How can an antibody hold a surface where positive charges and hydrophobic patches lie side by side? That was the problem posed by this BrnT family toxin. Its site combined a helical stretch bearing K15, K19 and H20, strands displaying Y52, F64 and I78, and a loop running from N44 through F45 and I46 to R47.

The target: MIIRRIIWLDNVVEKIHKKHGITTTEVEELFQNGPKIRRGPKGNFIRESLYYALGRTNSNRLLFTVFIHKRNSDALIITARQMDSKEKSIYLKL

The starting antibody Fv: VH: QVQLQQSGAELVRPGTSVKVSCKASGYTSINNFVQWIKQRPGQGLEWIGVININTGRTDYNANFKGKATLTADKSSSIVYMQLSSLTSDDSAVYFCARMDLYAYDDDDYWGQGTTLTVSS VL: DVVMTQTPLSLPVSLGDQASISCSSSQSDDSDPFANPLHWYLQKPGQSPKLLIYKVSNRTSGVPDRFSGSGSGTYFTLKISRVEAEDLGVYFCSQHLDNSVTFGGGTKLEIK

Modelled complex:
Amino acid sequence: MIIRRIIWLDNVVEKIHKKHGITTTEVEELFQNGPKIRRGPKGNFIRESLYYALGRTNSNRLLFTVFIHKRNSDALIITARQMDSKEKSIYLKL
Amino acid sequence: QVQLQQSGAELVRPGTSVKVSCKASGYTSINNFVQWIKQRPGQGLEWIGVININTGRTDYNANFKGKATLTADKSSSIVYMQLSSLTSDDSAVYFCARMDLYAYDDDDYWGQGTTLTVSS
Amino acid sequence: DVVMTQTPLSLPVSLGDQASISCSSSQSDDSDPFANPLHWYLQKPGQSPKLLIYKVSNRTSGVPDRFSGSGSGTYFTLKISRVEAEDLGVYFCSQHLDNSVTFGGGTKLEIK
Repeated sequence: MIIRRIIWLDNVVEKIHKKHGITTTEVEELFQNGPKIRRGPKGNFIRESLYYALGRTNSNRLLFTVFIHKRNSDALIITARQMDSKEKSIYLKL
Repeated sequence: QVQLQQSGAELVRPGTSVKVSCKASGYTSINNFVQWIKQRPGQGLEWIGVININTGRTDYNANFKGKATLTADKSSSIVYMQLSSLTSDDSAVYFCARMDLYAYDDDDYWGQGTTLTVSS
Repeated sequence: DVVMTQTPLSLPVSLGDQASISCSSSQSDDSDPFANPLHWYLQKPGQSPKLLIYKVSNRTSGVPDRFSGSGSGTYFTLKISRVEAEDLGVYFCSQHLDNSVTFGGGTKLEIK
């Protein structure tokens, strides 16, 4: 998958920082560090592609990130948080 | 802060239609989905359907196709649910909710409920 | 198409007891290890449901650690290590598949 750039909405930046303690820099590091990308849920309702990115920050925090992959290959971030223990276990086996 | 404010209780006669509202306030989300859920007295929760406020697109539980119609006014962030051909089986509390179906996050908000009573 | 079966329907307890509630799903999506979105809700009398546990085992903000969720595939469990009065109400499991939501039938946690 090609990701041209990461797009941030102000409310998402505020949410991930306040609620999850995640910075935009950390998410950008995750995408630079070769994340494992999986397709998210799809239905007749959704017009845009939803994906999960699992990876590491430069400080080795393990993040679970949800984004929309735009037709121009921009990644619009929906949310980001640390992986839970099941997500970590699965991610580390990949 | 996200809030969902629902219209007040309705007392209506069988065979009529009713339209209830849900105002979504708070910050704007790119995936602005509003769900509707039915709960009869002493019964469980039944998903009715979902509307994307931004696009007006809908999807319905098959059991509510032809019964429920969801519409939205995106300029005011108000969602409407119309229930048609009312019977006593439609008497319930109806909730609107914003559930994070796609992000698997704990962003989950419910309105206070609208009680509908269908009485002859 | 998803059917969710909750047991028990009623769970009478004394305060301080352990409680265990089970939820089974008629379908499982183990082909995507991140697509297992089983959630738990608590509904207190006269209130709307509140999300308690998301994605099997994650407590929402403010939920005490006496609540734990576990499970995989088609079978999931919510446990309360020591029931308090504020924990009483009806518990629902739910599964979110694409744009639809399915709820279990509910379990009423009540005092003996």

I mark heavy- and light-chain residues H: and L:, numbered sequentially along each chain; residues without a prefix are the target's. Every structure and outcome here was computed, so experiments might tell a different story. Each trial modified the best design so far, the incumbent, and was judged against it.

Trial 1 was H:Y27Q + L:F34V. The tyrosine rested on N11, while the phenylalanine lay among R38, Y52, L54, F64, E87 and I90. The pair made predicted binding about the same, so the incumbent stayed. The glutamine added a backbone hydrogen bond with N11, and the valine covered a smaller patch at P41, Y52 and F64. A gain may have offset a loss.

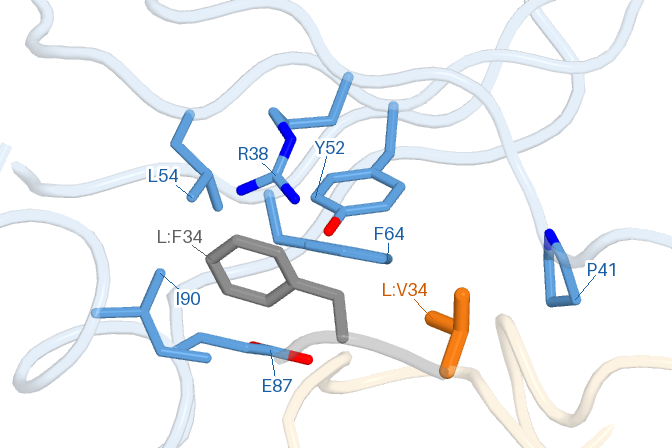
L:F34V near Y52, L54, F64 and I90, with the old side chain gray, the new one orange and target residues blue. Here and below, any dashes link polar atoms that lie close in one sampled model; the text goes by what most predictions agree on, which may be fewer bonds.

Trial 2 combined H:T28N + H:L101F + L:P33G + L:N99G. H:T28 made a backbone hydrogen bond with N11, H:L101 had no steady contact, and L:P33 and L:N99 leaned on I90 and F45. Following these mutations, the target was predicted to be bound about as well as before. The N11 bond gave way to packing, the phenylalanine found no partner, and both glycines merely grazed the target. The surrendered contacts seemed dispensable in this pose.

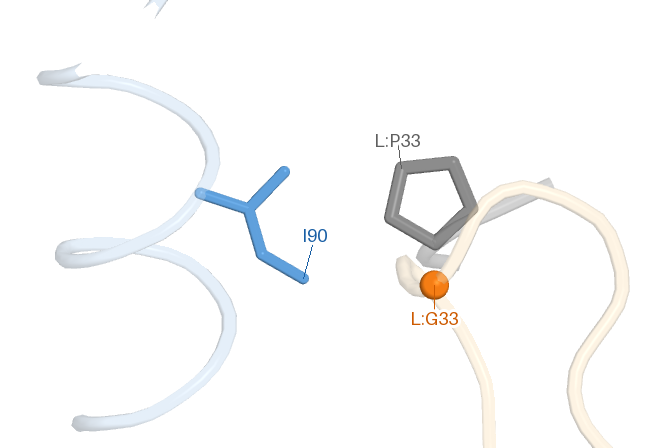
L:P33G beside I90.

Trial 3 tested H:F33L + H:R57K. Both original residues pressed against F45, and the arginine hydrogen-bonded to the N44 backbone. With these swapped in, the antibody ended up a stronger predicted binder and became the incumbent. The replacements only brushed the loop, but H:Y102 and L:D98 now engaged R47, and L:D32 reached Y52. Smaller side chains may have let the loop settle differently.

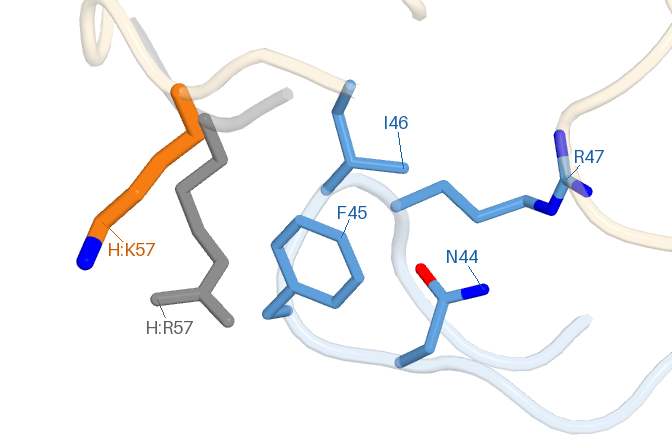
H:R57K beside N44, F45, I46 and R47.

Trial 4 was H:D105A + L:P33I. The aspartate formed a salt bridge with K15 and hydrogen bonds with H20 and T79; the proline skimmed K86 and I90. For this variant, the modelled interface bound worse. The alanine simply sat against T79, the isoleucine met I90, and H:Y104 lost its hydrogen bond to Y52. Removing the carboxylate's polar network was the likely cost.

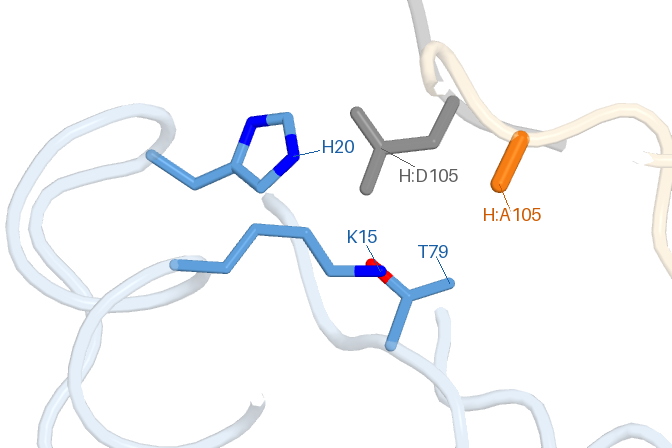
H:D105A among K15, H20 and T79.

Trial 5 brought together H:K57D + H:M99L + H:Y102L + H:D106E. H:K57 brushed F45 and I46, H:M99 had no stable partner, H:Y102 contacted P41 and hydrogen-bonded to R47, and H:D106 paired with K19. Once these were made, the antibody was expected to bind worse. H:D57 gained a salt bridge with R47, but the glutamate lost the one with K19, and H:L102 touched only L50. The new charge pair apparently could not repay the losses.

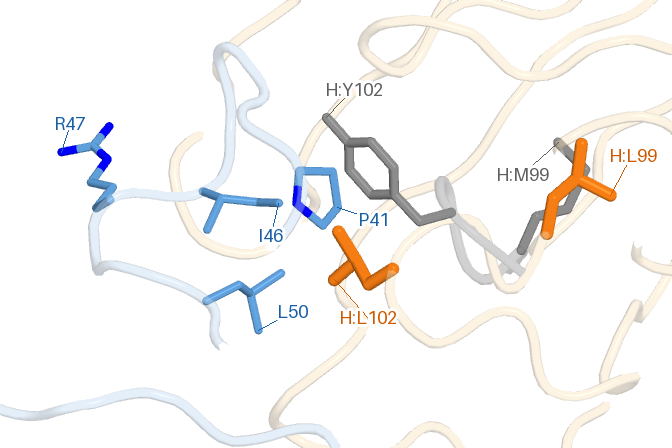
H:Y102L + H:M99L, with P41, I46, R47 and L50.

Trial 6 paired H:I30T + L:T60E. The isoleucine lay against L76 and I78, and the threonine made no lasting contact. The mutations left predicted binding essentially unchanged and were not kept. H:T30 touched L9 and I78, while the glutamate stayed unengaged, suggesting that this hydrophobic patch tolerated a smaller, more polar neighbour.

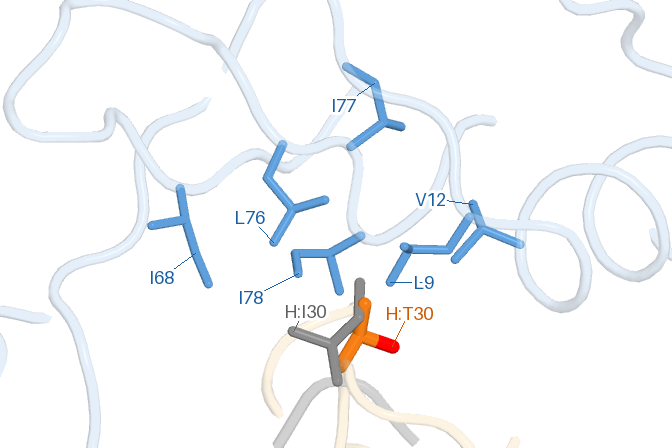
H:I30T near L9, L76 and I78.

Trial 7 was H:T28S + H:L33Y + H:V50G + H:D59T. The original residues, respectively, bonded to N11 through the backbone, grazed I46, packed against I46 and rested on F45. Afterwards, the target was predicted to be held less well. The tyrosine reached F45 and the threonine bonded to N44, but the N11 bond and H:V50's packing vanished. So did the hydrogen bonds from H:N52 to the I46 backbone and from H:Y102 to R47, hinting at a less favorable fit around the loop.

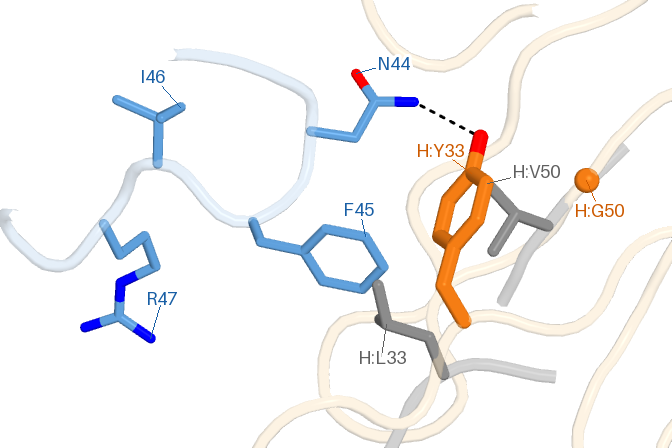
H:L33Y + H:V50G beside N44, F45, I46 and R47.

Trial 8 examined H:Y102R + H:D105L. The tyrosine engaged P41 and R47, and the aspartate held K15, H20 and T79. Swapping in both gave a weaker predicted binder. The arginine hardly reached the target and the leucine lost contact, although H:D106 picked up K15 and H20. A positive charge near R47 and a hydrocarbon in a polar site were both plausible liabilities.

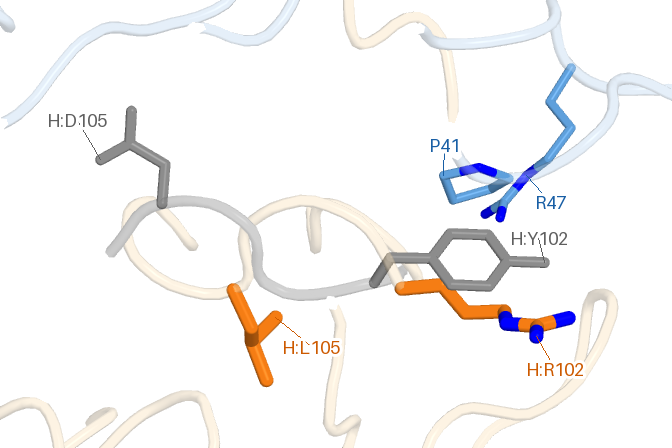
H:D105L + H:Y102R with P41 and R47, the old binder laid onto the new pose.

Trial 9 was H:Y27Q + H:L33Q, where the tyrosine touched N11 and the leucine skimmed I46. This variant's computed interface bound worse. The glutamines bonded to N11 and packed against I46, respectively, yet H:Y104 let go of P41, L50 and Y52. Since H:Y27Q had appeared in a neutral pair earlier, suspicion fell on H:L33Q, though it was not isolated.

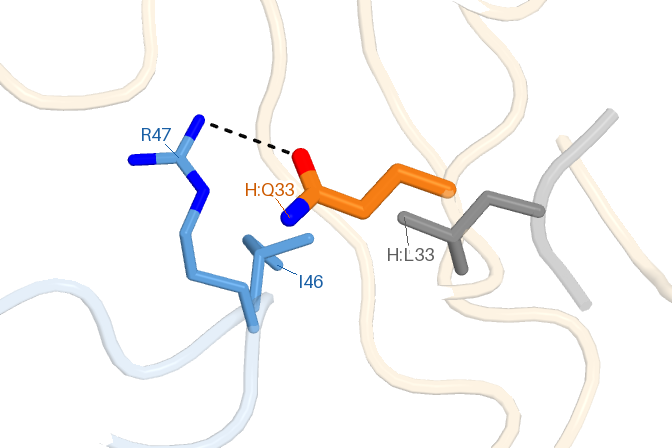
H:L33Q next to I46 and R47.

Trial 10 changed two asparagines, with H:N52W + L:N99A. H:N52 hydrogen-bonded to the I46 backbone, and L:N99 by now bonded to N44 and R47. With both replaced, the antibody was expected to bind far worse. The tryptophan lay against N44, the alanine lost touch, and H:Y102 and L:D98 both dropped their bonds to R47. Bulk at one position and lost polarity at the other may have unsettled the loop.

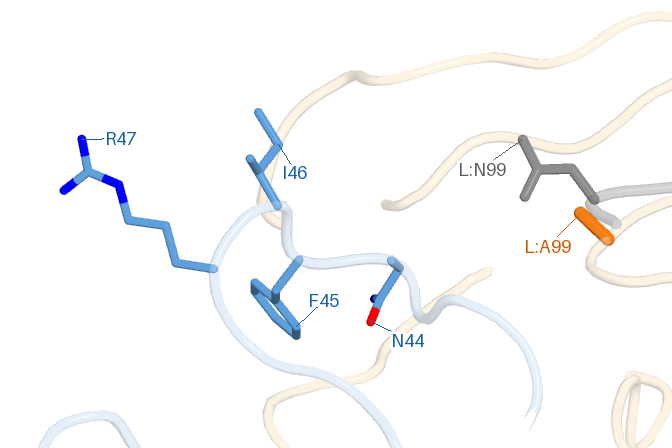
L:N99A beside N44, F45, I46 and R47.

Trial 11 was H:Y104K + H:D105Y. The tyrosine nestled among P41, L50, Y52, F64 and V66, next to the aspartate's network with K15, H20 and T79. These mutations made predicted binding weaker. The lysine only grazed T79, and the new tyrosine found no steady partner. Moving the ring along by one position apparently mismatched both the hydrophobic patch and the polar one.

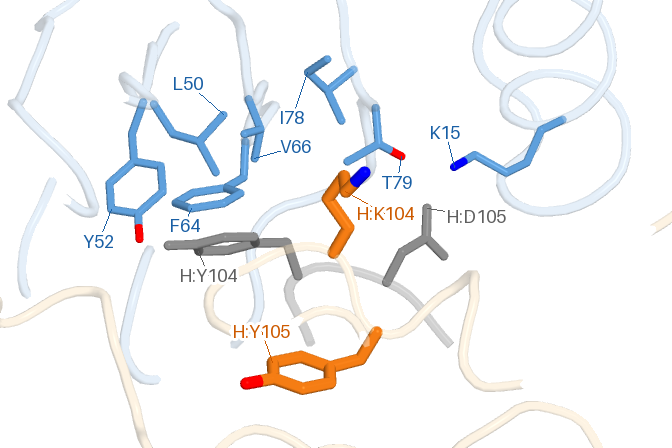
H:Y104K + H:D105Y, with K15, L50, Y52, F64, V66 and T79.

Trial 12 tested H:D107M + L:D98Y. H:D107 formed a salt bridge with K19, and L:D98 made a backbone hydrogen bond with R47. Following the exchange, the target was predicted to be bound far less well. Both replacements made only glancing contact. Taking negative charge away from such a basic surface probably explained much of the drop.

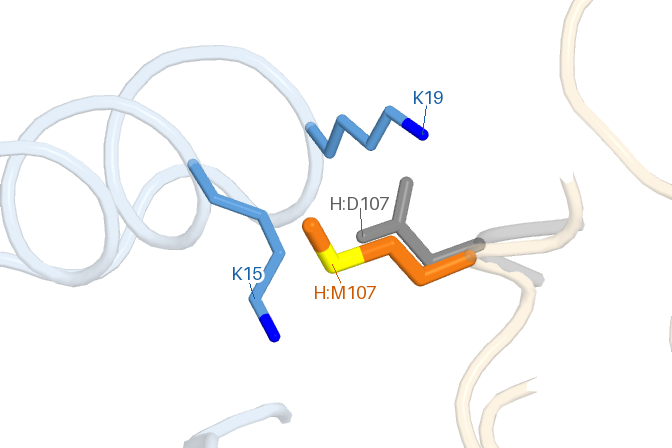
H:D107M near K15 and K19.

Trial 13 combined H:I30T + H:D100Y + H:L101D + L:A35G. H:I30 rested on L76 and I78, L:A35 brushed Y52, and the other two had no steady contacts. With these in place, the antibody emerged a far stronger predicted binder and became the incumbent. H:D101 formed a salt bridge with R47, while H:Y102 left that arginine to pack against Y52 and F64 and bond to E87. H:T30 met V12; H:Y100 and L:G35 held no contact. Giving R47 an acidic partner may have freed the tyrosine for a better site, but no mutation could be credited alone.

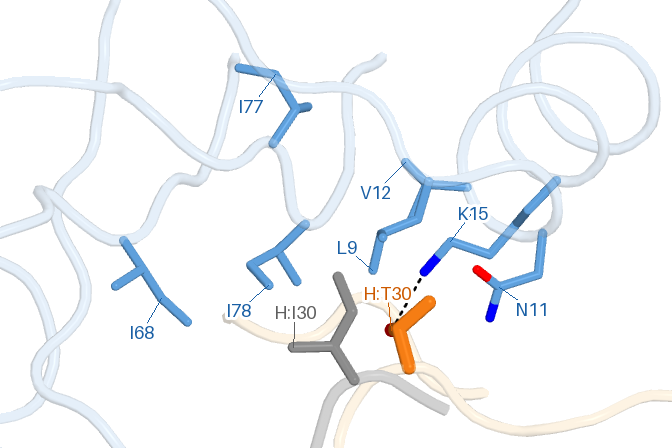
H:I30T near L9, N11, V12 and I78.

Trial 14 was H:N52L + L:T60E. The asparagine bonded to the I46 backbone, and the threonine was unengaged. For this variant, the modelled interface bound better, and it took over as incumbent. The leucine packed against I46, H:K57 bonded to the F45 backbone, and H:Y104 reached R47. Because L:E60 still had no partner, a snug hydrophobic fit at H:52 was the likelier explanation.

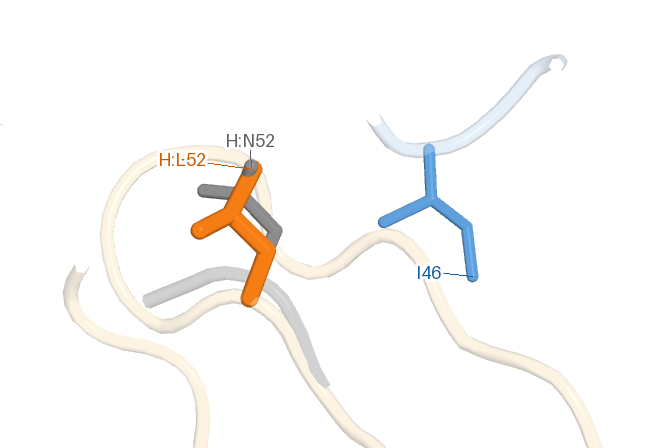
H:N52L against I46.

Trial 15 paired H:L33D + H:D105L. The leucine now lay against R47, and the aspartate held K19, H20 and T79. With these mutations, the antibody was expected to bind far worse. H:D33 made a salt bridge with R47, but H:D101 lost its own, and H:Y102 left F64 and E87. H:L105 offered only packing against T79 and R81. The new acid apparently displaced an existing partner, while the polar network at H:105 disappeared.

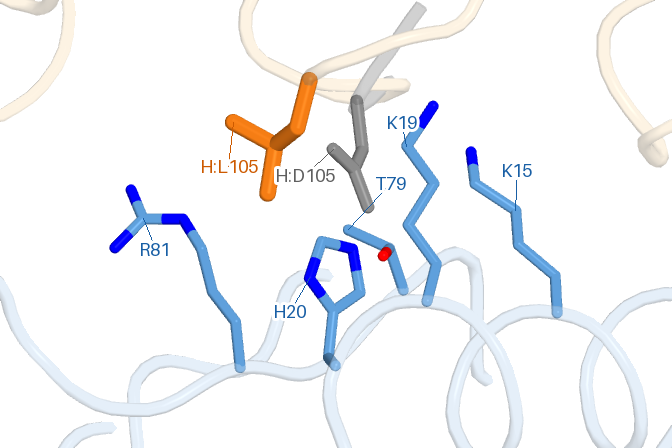
H:D105L among K15, K19, H20, T79 and R81.

The best design overall came from trial 14, with a confidently modelled interface and far better predicted binding than the start. It carried H:I30T + H:F33L + H:N52L + H:R57K + H:D100Y + H:L101D + L:A35G + L:T60E.

Its sequence: VH: QVQLQQSGAELVRPGTSVKVSCKASGYTSTNNLVQWIKQRPGQGLEWIGVILINTGKTDYNANFKGKATLTADKSSSIVYMQLSSLTSDDSAVYFCARMYDYAYDDDDYWGQGTTLTVSS VL: DVVMTQTPLSLPVSLGDQASISCSSSQSDDSDPFGNPLHWYLQKPGQSPKLLIYKVSNRESGVPDRFSGSGSGTYFTLKISRVEAEDLGVYFCSQHLDNSVTFGGGTKLEIK

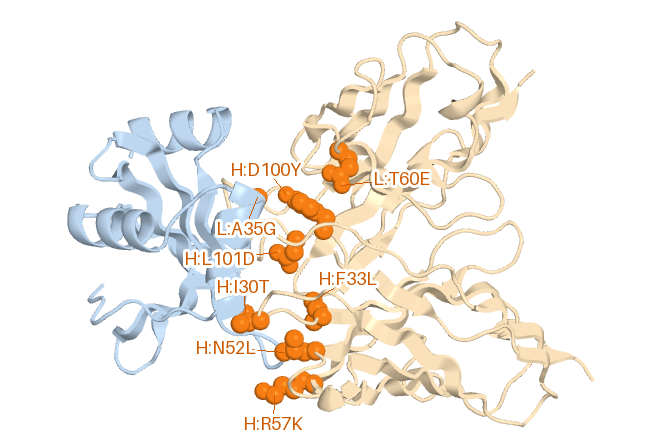
The final complex, with the target pale blue, the binder pale orange and side chains that differ from the start as orange spheres.

So what did this target want? Remembering that mutations always came in groups, the predictions favored acids facing its basic residues: H:D105 at K19, H20 and T79, H:D107 at K19, and H:D101 at R47. They favored tyrosines at H:102, against F64 and E87, and at H:104, against R47, L50 and I78. L:F34 covered the patch around Y52, although a variant with valine held level. Along the target's loop, they favored leucines at H:33 and H:52, with H:K57 and L:N99 supplying hydrogen bonds.

The predictions argued against replacing H:D105, which accompanied a loss every time, against trading those tyrosines for basic residues, and against polar groups at H:33 or a bulky ring at H:52. Nor was a new salt bridge to R47 enough when it came at the expense of established contacts.